# Reading a Helical Face: A Nanobody Against a Response Regulator

Our target was a response regulator transcription factor from Bacillota, a protein of the kind that switches genes on or off by binding DNA. The sequence shown may be only one domain of it.

Target sequence: MKNDESITFTTNERKFVNKLFYIDKIKNNSNKEILSKREKEVLQVLSQGLSNKEIAENLNISLATVKTHIIKIYSKLNVSSRVQAVEKAKKLSLL

The chemical problem was a mixed surface. Helices offered greasy side chains, among them Phe16, Ile70, Ile71 and Tyr74, but Lys67 put a positive charge beside them, and nearby loops exposed polar groups around Ser51 and Arg82. A binder had to bury oil, answer charge and satisfy hydrogen bonds, all at once.

The binder was a nanobody, a single antibody domain that reaches its target mainly through three loops, CDR1 to CDR3. Residues are numbered straight along each chain as shown.

Starting binder: EVQLLESGGGLVQPGGSLRLSCAASGRTISDLVMAWFRQAPGKERELVSEILLDGITKYADSVKGRFTISRDNSKNTLYLQMNSLKPEDTAVYYCNALDYGDTGIVEYWGQGTLVTVSS

The predicted pose of the binder on its target:
Amino acid sequence: MKNDESITFTTNERKFVNKLFYIDKIKNNSNKEILSKREKEVLQVLSQGLSNKEIAENLNISLATVKTHIIKIYSKLNVSSRVQAVEKAKKLSLL
Amino acid sequence: EVQLLESGGGLVQPGGSLRLSCAASGRTISDLVMAWFRQAPGKERELVSEILLDGITKYADSVKGRFTISRDNSKNTLYLQMNSLKPEDTAVYYCNALDYGDTGIVEYWGQGTLVTVSS
């Protein structure tokens, strides 16, 4: 049936946001790719060391849209920092 | 730096309504994940509602249909409209903001505002 991962809802804000996107990942878990095409584009530029504002300018999208993609990337990779995201992405051959 | 200041709490009878406000300063809230938490006496702090950058909202099952989260970017303020209040809604309500910054996630909390629902 459903996976058995239990996540305690605490005041830890990262767990709250990760829980939200974790729930979405479970609902969409049909053996599809981990990241969407746009998320991969954001991840690629992010790995080059650009700031969120610079990523927005590079991809011609708003800062808020960049952050929306970053939220999803961090949730899907189960990380909470840029360094962790880049390291995890290299291990998964996403870069 | 972001500072969050809650207001609008008070004493209300069961079935009543209150509107909580969270005024943010230091920067705009348009690129922050905003949320309301609450903590009842003797209980752990729990998520009540959140609103994402793209406007998607989420609610705890216990408040769905009675509470509405919203924000007004022109006033830099987050709101929680609480209708059909019940004694179990009695708690300190906290405003929360997450910034997905250039290096990592930064969290901000308000001081809380007390809501008491009592007959």
């Amino acid at each position: 049936m459903k996976n058995d991962e239990s996540i305690t809802f605490t005041t830890n804000e990262r767990k709250f946001v990760n829980k939200l996107f974790y729930i979405d990942k479970i609902k969409n878990n049909s053996n599809k790719e981990i990241l969407s095409k746009r998320e991969k584009e954001v991840l690629q530029v992010l790995s080059q060391g650009l700031s969120n504002k610079e990523i927005a300018e590079n991809l011609n999208i708003s800062l808020a849209t960049v952050k929306t993609h970053i939220i999803k990337i961090y949730s899907k990779l189960n990380v909470s920092s840029r360094v962790q995201a880049v390291e995890k992405a290299k291990k998964l051959s996403l870069l | 730096e972001v500072q969050l200041l809650e207001s609008g709490g008070g004493l209300v009878q069961p079935g009543g309504s209150l509107r909580l406000s969270c005024a943010a300063s230091g920067r705009t809230i348009s690129d922050l994940v905003m949320a309301w938490f609450r903590q009842a006496p003797g209980k752990e702090r729990e998520l009540v509602s959140e609103i994402l950058l793209d406007g998607i909202t989420k609610y705890a099952d216990s408040v769905k249909g009675r509470f509405t989260i919203s924000r007004d970017n022109s006033k830099n303020t987050l709101y929680l409209q609480m209708n059909s209040l019940k004694p179990e809604d009695t708690a300190v309500y906290y405003c929360n903001a997450l910034d997905y910054g250039d290096t990592g996630i930064v969290e901000y909390w308000g001081q809380g505002t007390l809501v008491t629902v009592s007959s």

In the starting model, binder Asp31 and Asp99 both formed salt bridges with target Lys67, while binder Tyr100 lay against the greasy helix. Every structure and every binding effect here was computed, not measured, and any of them could be mistaken. Each round changed the baseline, meaning the best design up to that point.

## Round 1: Leu52→Ala and Leu53→Val

Both mutations trimmed greasy side chains in CDR2. Leu52 had no steady contact with the target, whereas Leu53 packed against target Ala64 and Lys67.

The binder with Leu52→Ala and Leu53→Val should bind the target about as avidly as the baseline, according to the prediction. The baseline stayed unchanged.

Val53 kept its contact with Ala64 but lost the one with Lys67, and binder Lys58 picked up packing on Phe21. Val is smaller than Leu but still greasy, which may be why so little changed.

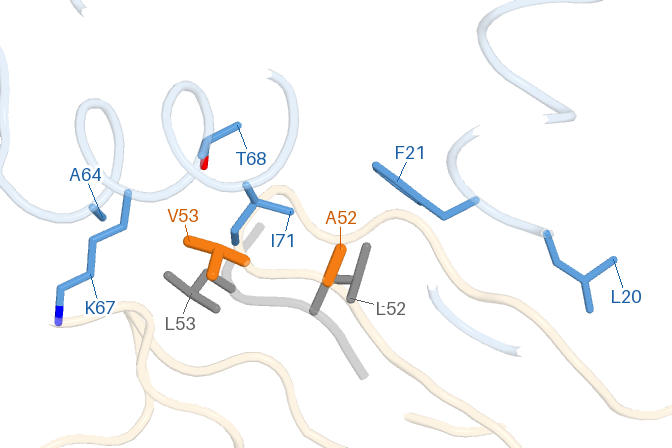
Close-up of Leu52→Ala and Leu53→Val near target Leu20, Phe21, Ala64, Lys67, Thr68 and Ile71, with old side chains gray, new ones orange and target residues blue. Dashes in these pictures mark polar contacts in a single prediction; a bond that most other predictions lack is treated as absent in the text.

## Round 2: Asp31→Glu and Asp54→Tyr

Asp31, in CDR1, packed on target Lys67 and made a salt bridge with it. Asp54, in CDR2, only grazed Thr68.

Asp31→Glu with Asp54→Tyr within the binding region of the binder was predicted to disfavor binding to the target. Neither mutation was kept.

The binder settled into a shifted pose. Tyr54 gained hydrogen bonds to Ser62 and Thr65 and packed on Ala64 and Thr65. Glu31 lost the salt bridge, though its backbone now hydrogen-bonded to Lys67. Perhaps the new polar contacts did not repay the lost charge pairing, but the two mutations came together and cannot be judged apart.

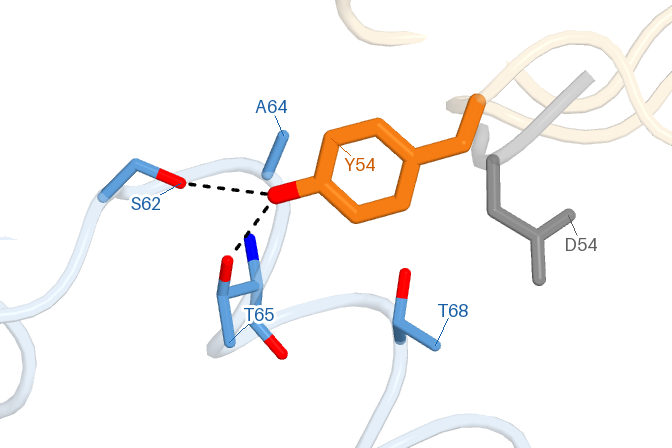
Close-up of Asp54→Tyr with target Ser62, Ala64, Thr65 and Thr68.

## Round 3: Lys58→Asp and Asp102→Glu

Lys58, in CDR2, packed on target Leu20. Asp102, in CDR3, was far busier: it packed on Ser51, its side chain hydrogen-bonded to Asn52, including that residue's backbone, and its own backbone hydrogen-bonded to Arg82.

For Lys58→Asp with Asp102→Glu, binding to the target was predicted to be far lower. The baseline went forward as before.

The model could not place this variant reliably, so no new contacts can be read. One mutation reversed a charge; the other kept the charge but lengthened the side chain. A longer acid may have fitted poorly beside Asn52, though the pair leaves the blame unassigned.

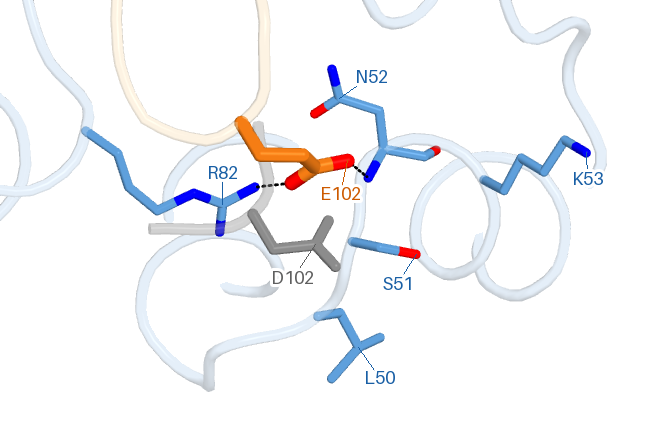
Close-up of Asp102→Glu with target Leu50, Ser51, Asn52, Lys53 and Arg82.

## Round 4: Tyr100→Phe and Ile105→Pro

Both residues sat in CDR3. Tyr100 packed on target Ile70, Ile71 and Tyr74, and its backbone hydrogen-bonded to Asn52. Ile105 packed on Tyr74 and Ser80.

All told, the Tyr100→Phe and Ile105→Pro variant was predicted to bind the target much more weakly. Both mutations were dropped.

No trustworthy pose emerged. Proline is rigid and may have disturbed the loop, but this round alone cannot separate its effect from that of the lost tyrosine hydroxyl.

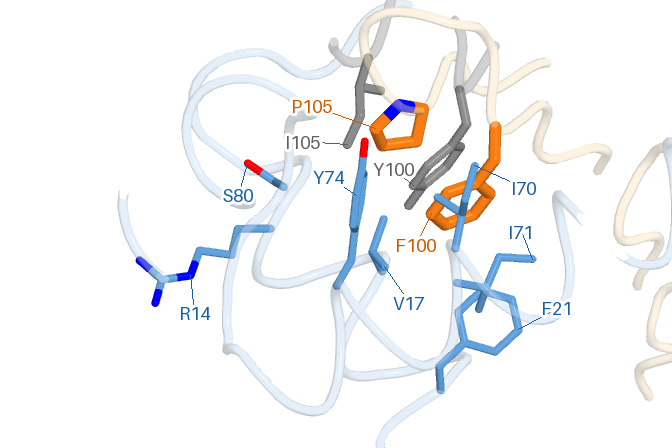
Close-up of Tyr100→Phe and Ile105→Pro with target Arg14, Val17, Phe21, Ile70, Ile71, Tyr74 and Ser80.

## Round 5: Leu98→Asp and Ile105→Tyr

Leu98, near the start of CDR3, packed on target Glu13. Ile105 was again the residue lying on Tyr74 and Ser80.

The binder with Leu98→Asp and Ile105→Tyr should bind the target far less avidly than the baseline, on this prediction. The baseline was retained.

Again the modelled placement was too uncertain to interpret. Asp98 would have brought a negative charge toward Glu13, itself negative, so repulsion is a plausible contributor. The larger Tyr105 could equally have been at fault.

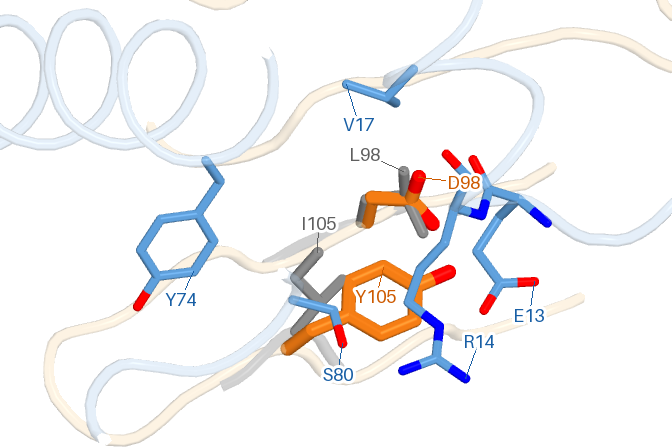
Close-up of Leu98→Asp and Ile105→Tyr, laid onto the earlier design's pose, with target Glu13, Arg14, Val17, Tyr74 and Ser80.

## Round 6: Ile105→Ser

Here the CDR3 isoleucine changed by itself. Its greasy side chain, packed on target Tyr74 and Ser80, gave way to a small polar one.

Ile105→Ser within the binding region of the binder was predicted to disfavor binding to the target strongly. Ile105 therefore remained in the baseline.

The model gave no dependable contacts for Ser105. With nothing else altered, the drop can be laid at this position, and the likeliest reason is lost greasy surface against Tyr74.

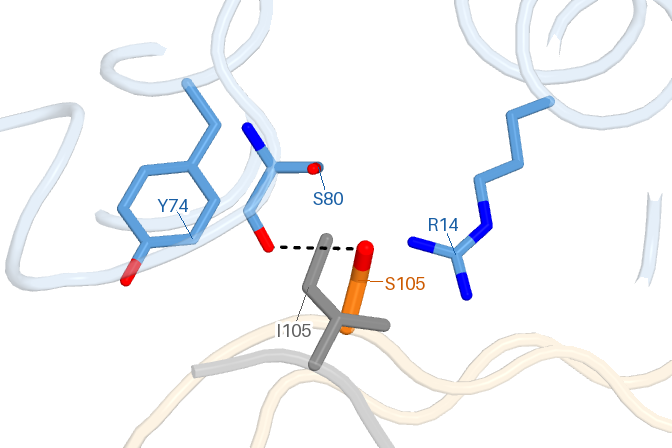
Close-up of Ile105→Ser with target Arg14, Tyr74 and Ser80.

## Round 7: Leu53→Lys

Back in CDR2, Leu53 packed on target Ala64 and on Lys67. This mutation replaced it with a long side chain carrying a positive charge.

For Leu53→Lys, binding to the target was predicted to be far lower. Leu53 stayed in place.

The variant had no pose firm enough to describe. The probable trouble was a second positive charge brought close to Lys67, where like charges repel.

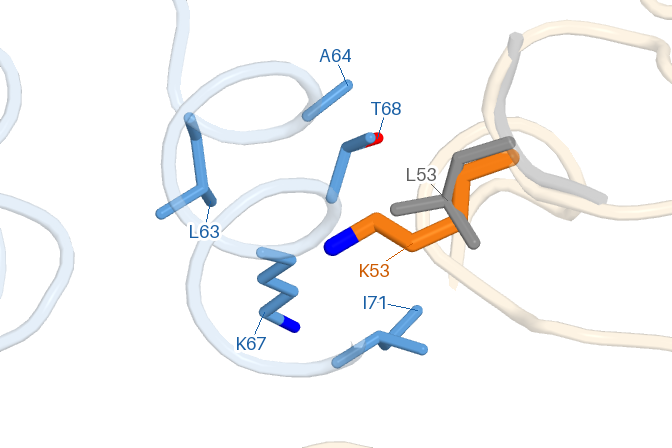
Close-up of Leu53→Lys, laid onto the earlier design's pose, with target Leu63, Ala64, Lys67, Thr68 and Ile71.

## Round 8: Asp31→Gly

Asp31 held its salt bridge with target Lys67 from CDR1. Glycine has no side chain, so this mutation removed both the charge and the packing.

All told, the Asp31→Gly variant was predicted to bind the target more weakly. The aspartate was kept.

Gly31 made only slight contact with Lys67. The pose moved as well, and binder Leu53 exchanged its packing on Ala64 for packing on Ile71. Loss of the charge pairing is the simplest explanation.

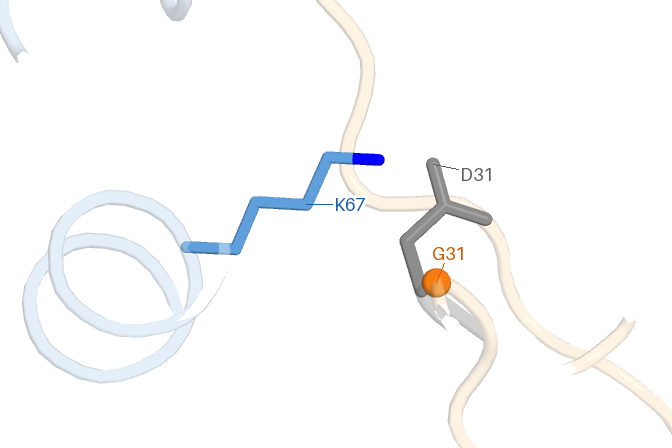
Close-up of Asp31→Gly, with the old binder laid onto the new pose, beside target Lys67.

## Round 9: Leu53→Phe and Ile105→Leu

Two greasy residues were exchanged for other greasy residues. Leu53 lay on target Ala64 and Lys67, and Ile105 on Tyr74 and Ser80.

The binder with Leu53→Phe and Ile105→Leu should bind the target far less avidly than the baseline, as modelled. Neither mutation was carried forward.

The complex could not be modelled with assurance. Since greasiness was preserved, shape is the natural suspect: Phe is bulkier than Leu, and Leu branches differently from Ile. Which of the two mattered remains open.

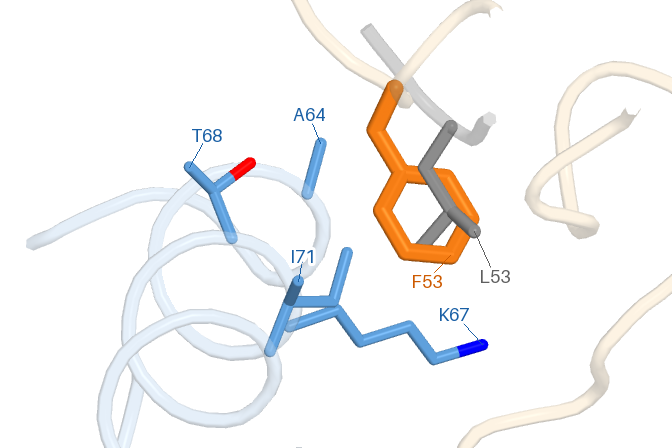
Close-up of Leu53→Phe with target Ala64, Lys67, Thr68 and Ile71.

## Round 10: Leu53→Ile

This mutation was among the subtlest possible. Leu53, still packed on target Ala64 and Lys67, became its isomer, with the same atoms but the branch one carbon nearer the backbone.

Leu53→Ile within the binding region of the binder was predicted to favor binding to the target. Ile53 joined the baseline and was carried into the following work.

Ile53 kept both earlier contacts and added packing on Ile71. The altered branching probably let the same amount of grease cover the helix a little better.

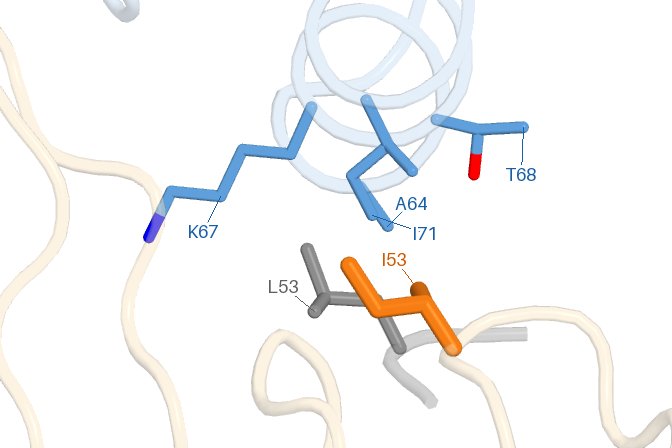
Close-up of Leu53→Ile with target Ala64, Lys67, Thr68 and Ile71.

## Round 11: Lys58→Leu and Asp102→Tyr

In the new baseline, Lys58 merely brushed target Phe21. Asp102 still packed on Ser51, hydrogen-bonded to Asn52 through its side chain and reached Arg82 through its backbone.

For Lys58→Leu with Asp102→Tyr, binding to the target was predicted to be far lower. The baseline, with Ile53, held.

No contacts could be read with confidence. Tyr102 would be bulkier and uncharged, a poor stand-in for a compact acid bonded to Asn52. That is the likelier culprit given how little Lys58 touched, but the round does not prove it.

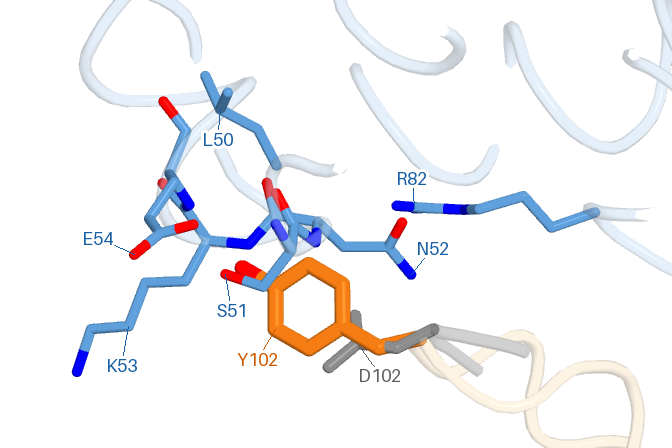
Close-up of Asp102→Tyr, laid onto the earlier design's pose, with target Leu50, Ser51, Asn52, Lys53, Glu54 and Arg82.

## Round 12: Tyr100→Asn

Tyr100 still spread its ring over target Ile70, Ile71 and Tyr74, with its backbone bonded to Asn52. Asparagine is smaller, polar and has no ring.

All told, the Tyr100→Asn variant was predicted to bind the target much more weakly. Tyr100 was retained.

The model offered no reliable arrangement for it. A small polar side chain would probably have left those greasy target residues poorly covered.

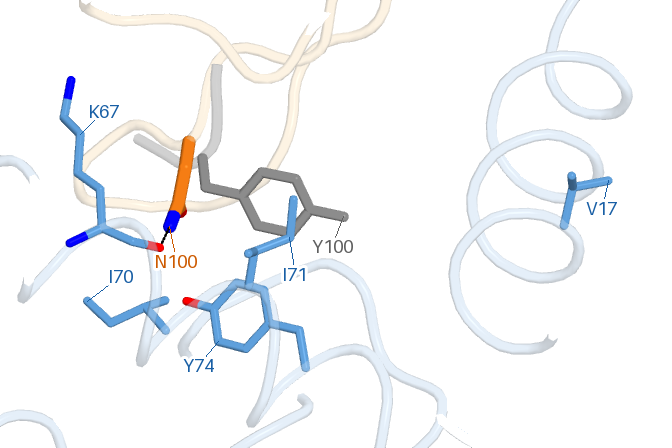
Close-up of Tyr100→Asn with target Val17, Lys67, Ile70, Ile71 and Tyr74.

## Round 13: Thr57→Asp

Thr57 lay in CDR2 but had no steady contact with the target. The mutation put a negative charge there.

The binder with Thr57→Asp should bind the target about as avidly as the baseline, by the model's estimate. Thr57 stayed.

Asp57 made no steady contact either. Presumably the position lay too far from the working surface for its charge to matter much.

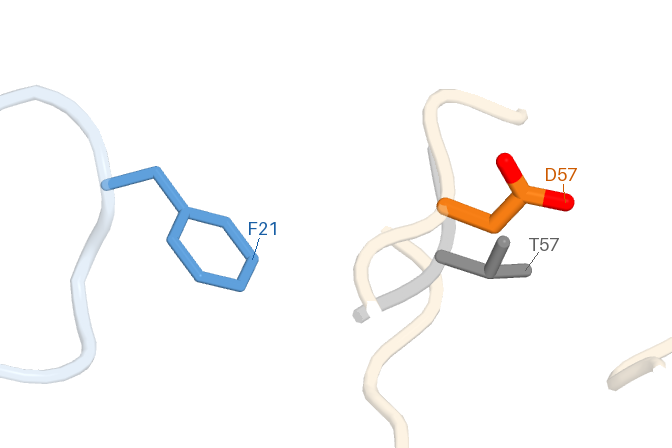
Close-up of Thr57→Asp with target Phe21.

## Round 14: Tyr100→Phe

This time the tyrosine lost only its hydroxyl group, with no other mutation alongside. The ring that packed on target Ile70, Ile71 and Tyr74 remained.

Tyr100→Phe within the binding region of the binder was predicted to disfavor binding to the target. The tyrosine stayed in the baseline.

Phe100 preserved every listed contact, including the backbone bond to Asn52. The pose shifted, and elsewhere binder Leu47 gained packing on Phe21, while Glu50 packed on Leu20 and hydrogen-bonded to the backbone of Phe21. These contacts do not explain the decline; if anything, they point the other way.

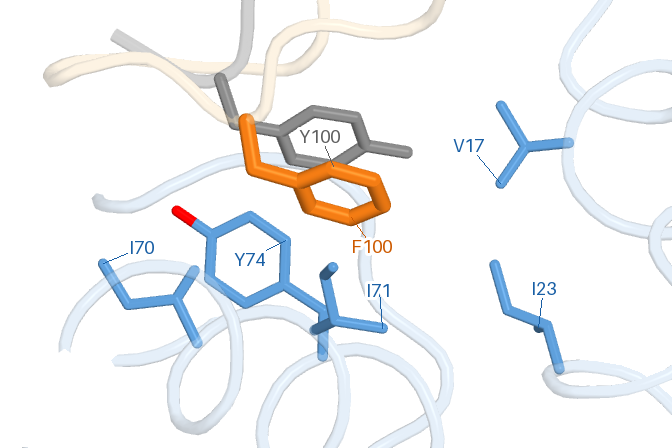
Close-up of Tyr100→Phe with target Val17, Ile23, Ile70, Ile71 and Tyr74.

## Round 15: Asp31→Phe and Tyr100→Leu

Asp31 now packed on target Ala64 as well as Lys67, and kept its salt bridge with the lysine. Tyr100 covered Ile70, Ile71 and Tyr74. Both became greasy residues without charge or hydroxyl.

For Asp31→Phe with Tyr100→Leu, binding to the target was predicted to be far lower. Both original residues remained.

The predicted placement was again too doubtful to read. Phe31 could not pair with the charge on Lys67, which probably hurt, but the share owed to Leu100 is unknown.

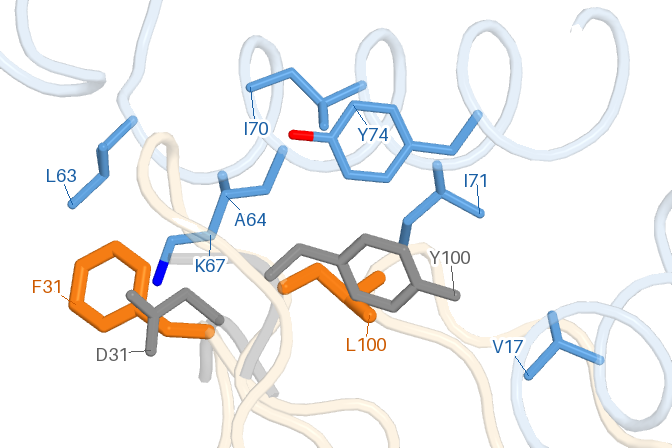
Close-up of Asp31→Phe and Tyr100→Leu, laid onto the earlier design's pose, with target Val17, Leu63, Ala64, Lys67, Ile70, Ile71 and Tyr74.

## Round 16: Asn96→Arg and Gly104→Glu

Both mutations fell in CDR3. Asn96 had no steady contact with the target, and Gly104 only skimmed Ser80 and Ser81.

All told, the Asn96→Arg and Gly104→Glu variant was predicted to bind the target more strongly. Both mutations entered the baseline beside Ile53.

The pose shifted. Arg96 hydrogen-bonded through its side chain to the backbone of Phe16 and Lys19. Glu104 made only light contact with Arg14, Ser80 and Ser81. Arg96's new bonds are the clearer candidate for the gain, but the pair was never separated.

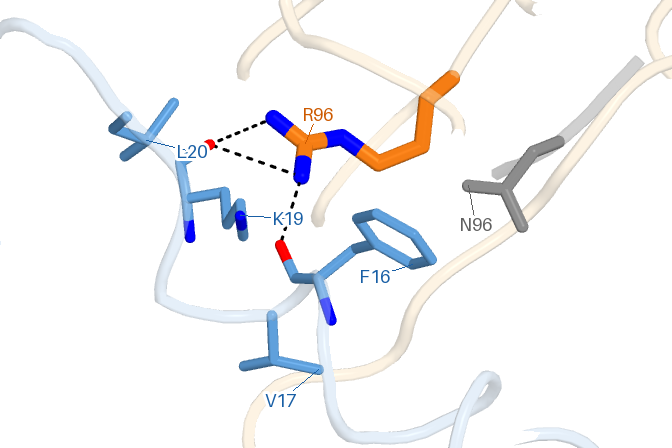
Close-up of Asn96→Arg with target Phe16, Val17, Lys19 and Leu20.

## The design that came out best

The best design overall carried Leu53→Ile, Asn96→Arg and Gly104→Glu. It was predicted to bind far more strongly than the starting binder, with moderate confidence in the modelled interface.

Best design: EVQLLESGGGLVQPGGSLRLSCAASGRTISDLVMAWFRQAPGKERELVSEILIDGITKYADSVKGRFTISRDNSKNTLYLQMNSLKPEDTAVYYCRALDYGDTEIVEYWGQGTLVTVSS

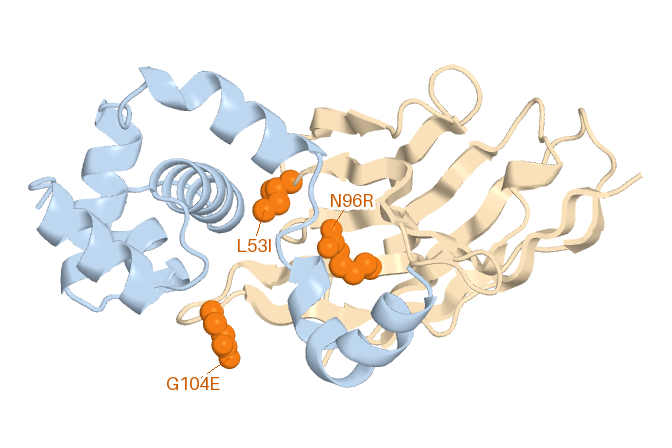
The whole final complex, with the target pale blue, the binder pale orange and the side chains that differ from the start shown as orange spheres.

## What this target wants from a binder

The predictions favor a greasy core with charge placed precisely around it. At position 100, they favor tyrosine over the target's Ile70, Ile71 and Tyr74. Phe alone looked worse and Asn far worse, so a ring helps but does not seem to be the whole story.

Position 105 calls for isoleucine against Tyr74 and Ser80. Ser alone was predicted to be very costly; Pro, Tyr and Leu also fared badly, though always with a partner mutation. Position 53 wants a compact greasy side chain near Ala64, Lys67 and Ile71. Ile looked best, Val with Ala52 held level, and Lys is one to avoid. Phe is doubtful, having been tried only alongside a change at 105.

Facing Lys67, aspartate at position 31 is favored. Gly lost ground alone, while Glu and Phe lost it in company. Asp99 also pairs with that lysine and was never varied. Asp102 appears valuable beside Asn52, yet both of its replacements came with changes at Lys58, so that lesson is provisional. So is the case for keeping Leu98, whose only replacement, Asp, arrived with Tyr105.

At the edge, a long side chain able to hydrogen-bond, such as Arg96, may reach the exposed backbone of Phe16 and Lys19, with Glu104 as a possible helper. Position 57 seems indifferent. Above all, the predictions advise against placing positive charge next to Lys67 or giving up greasy cover on the helix.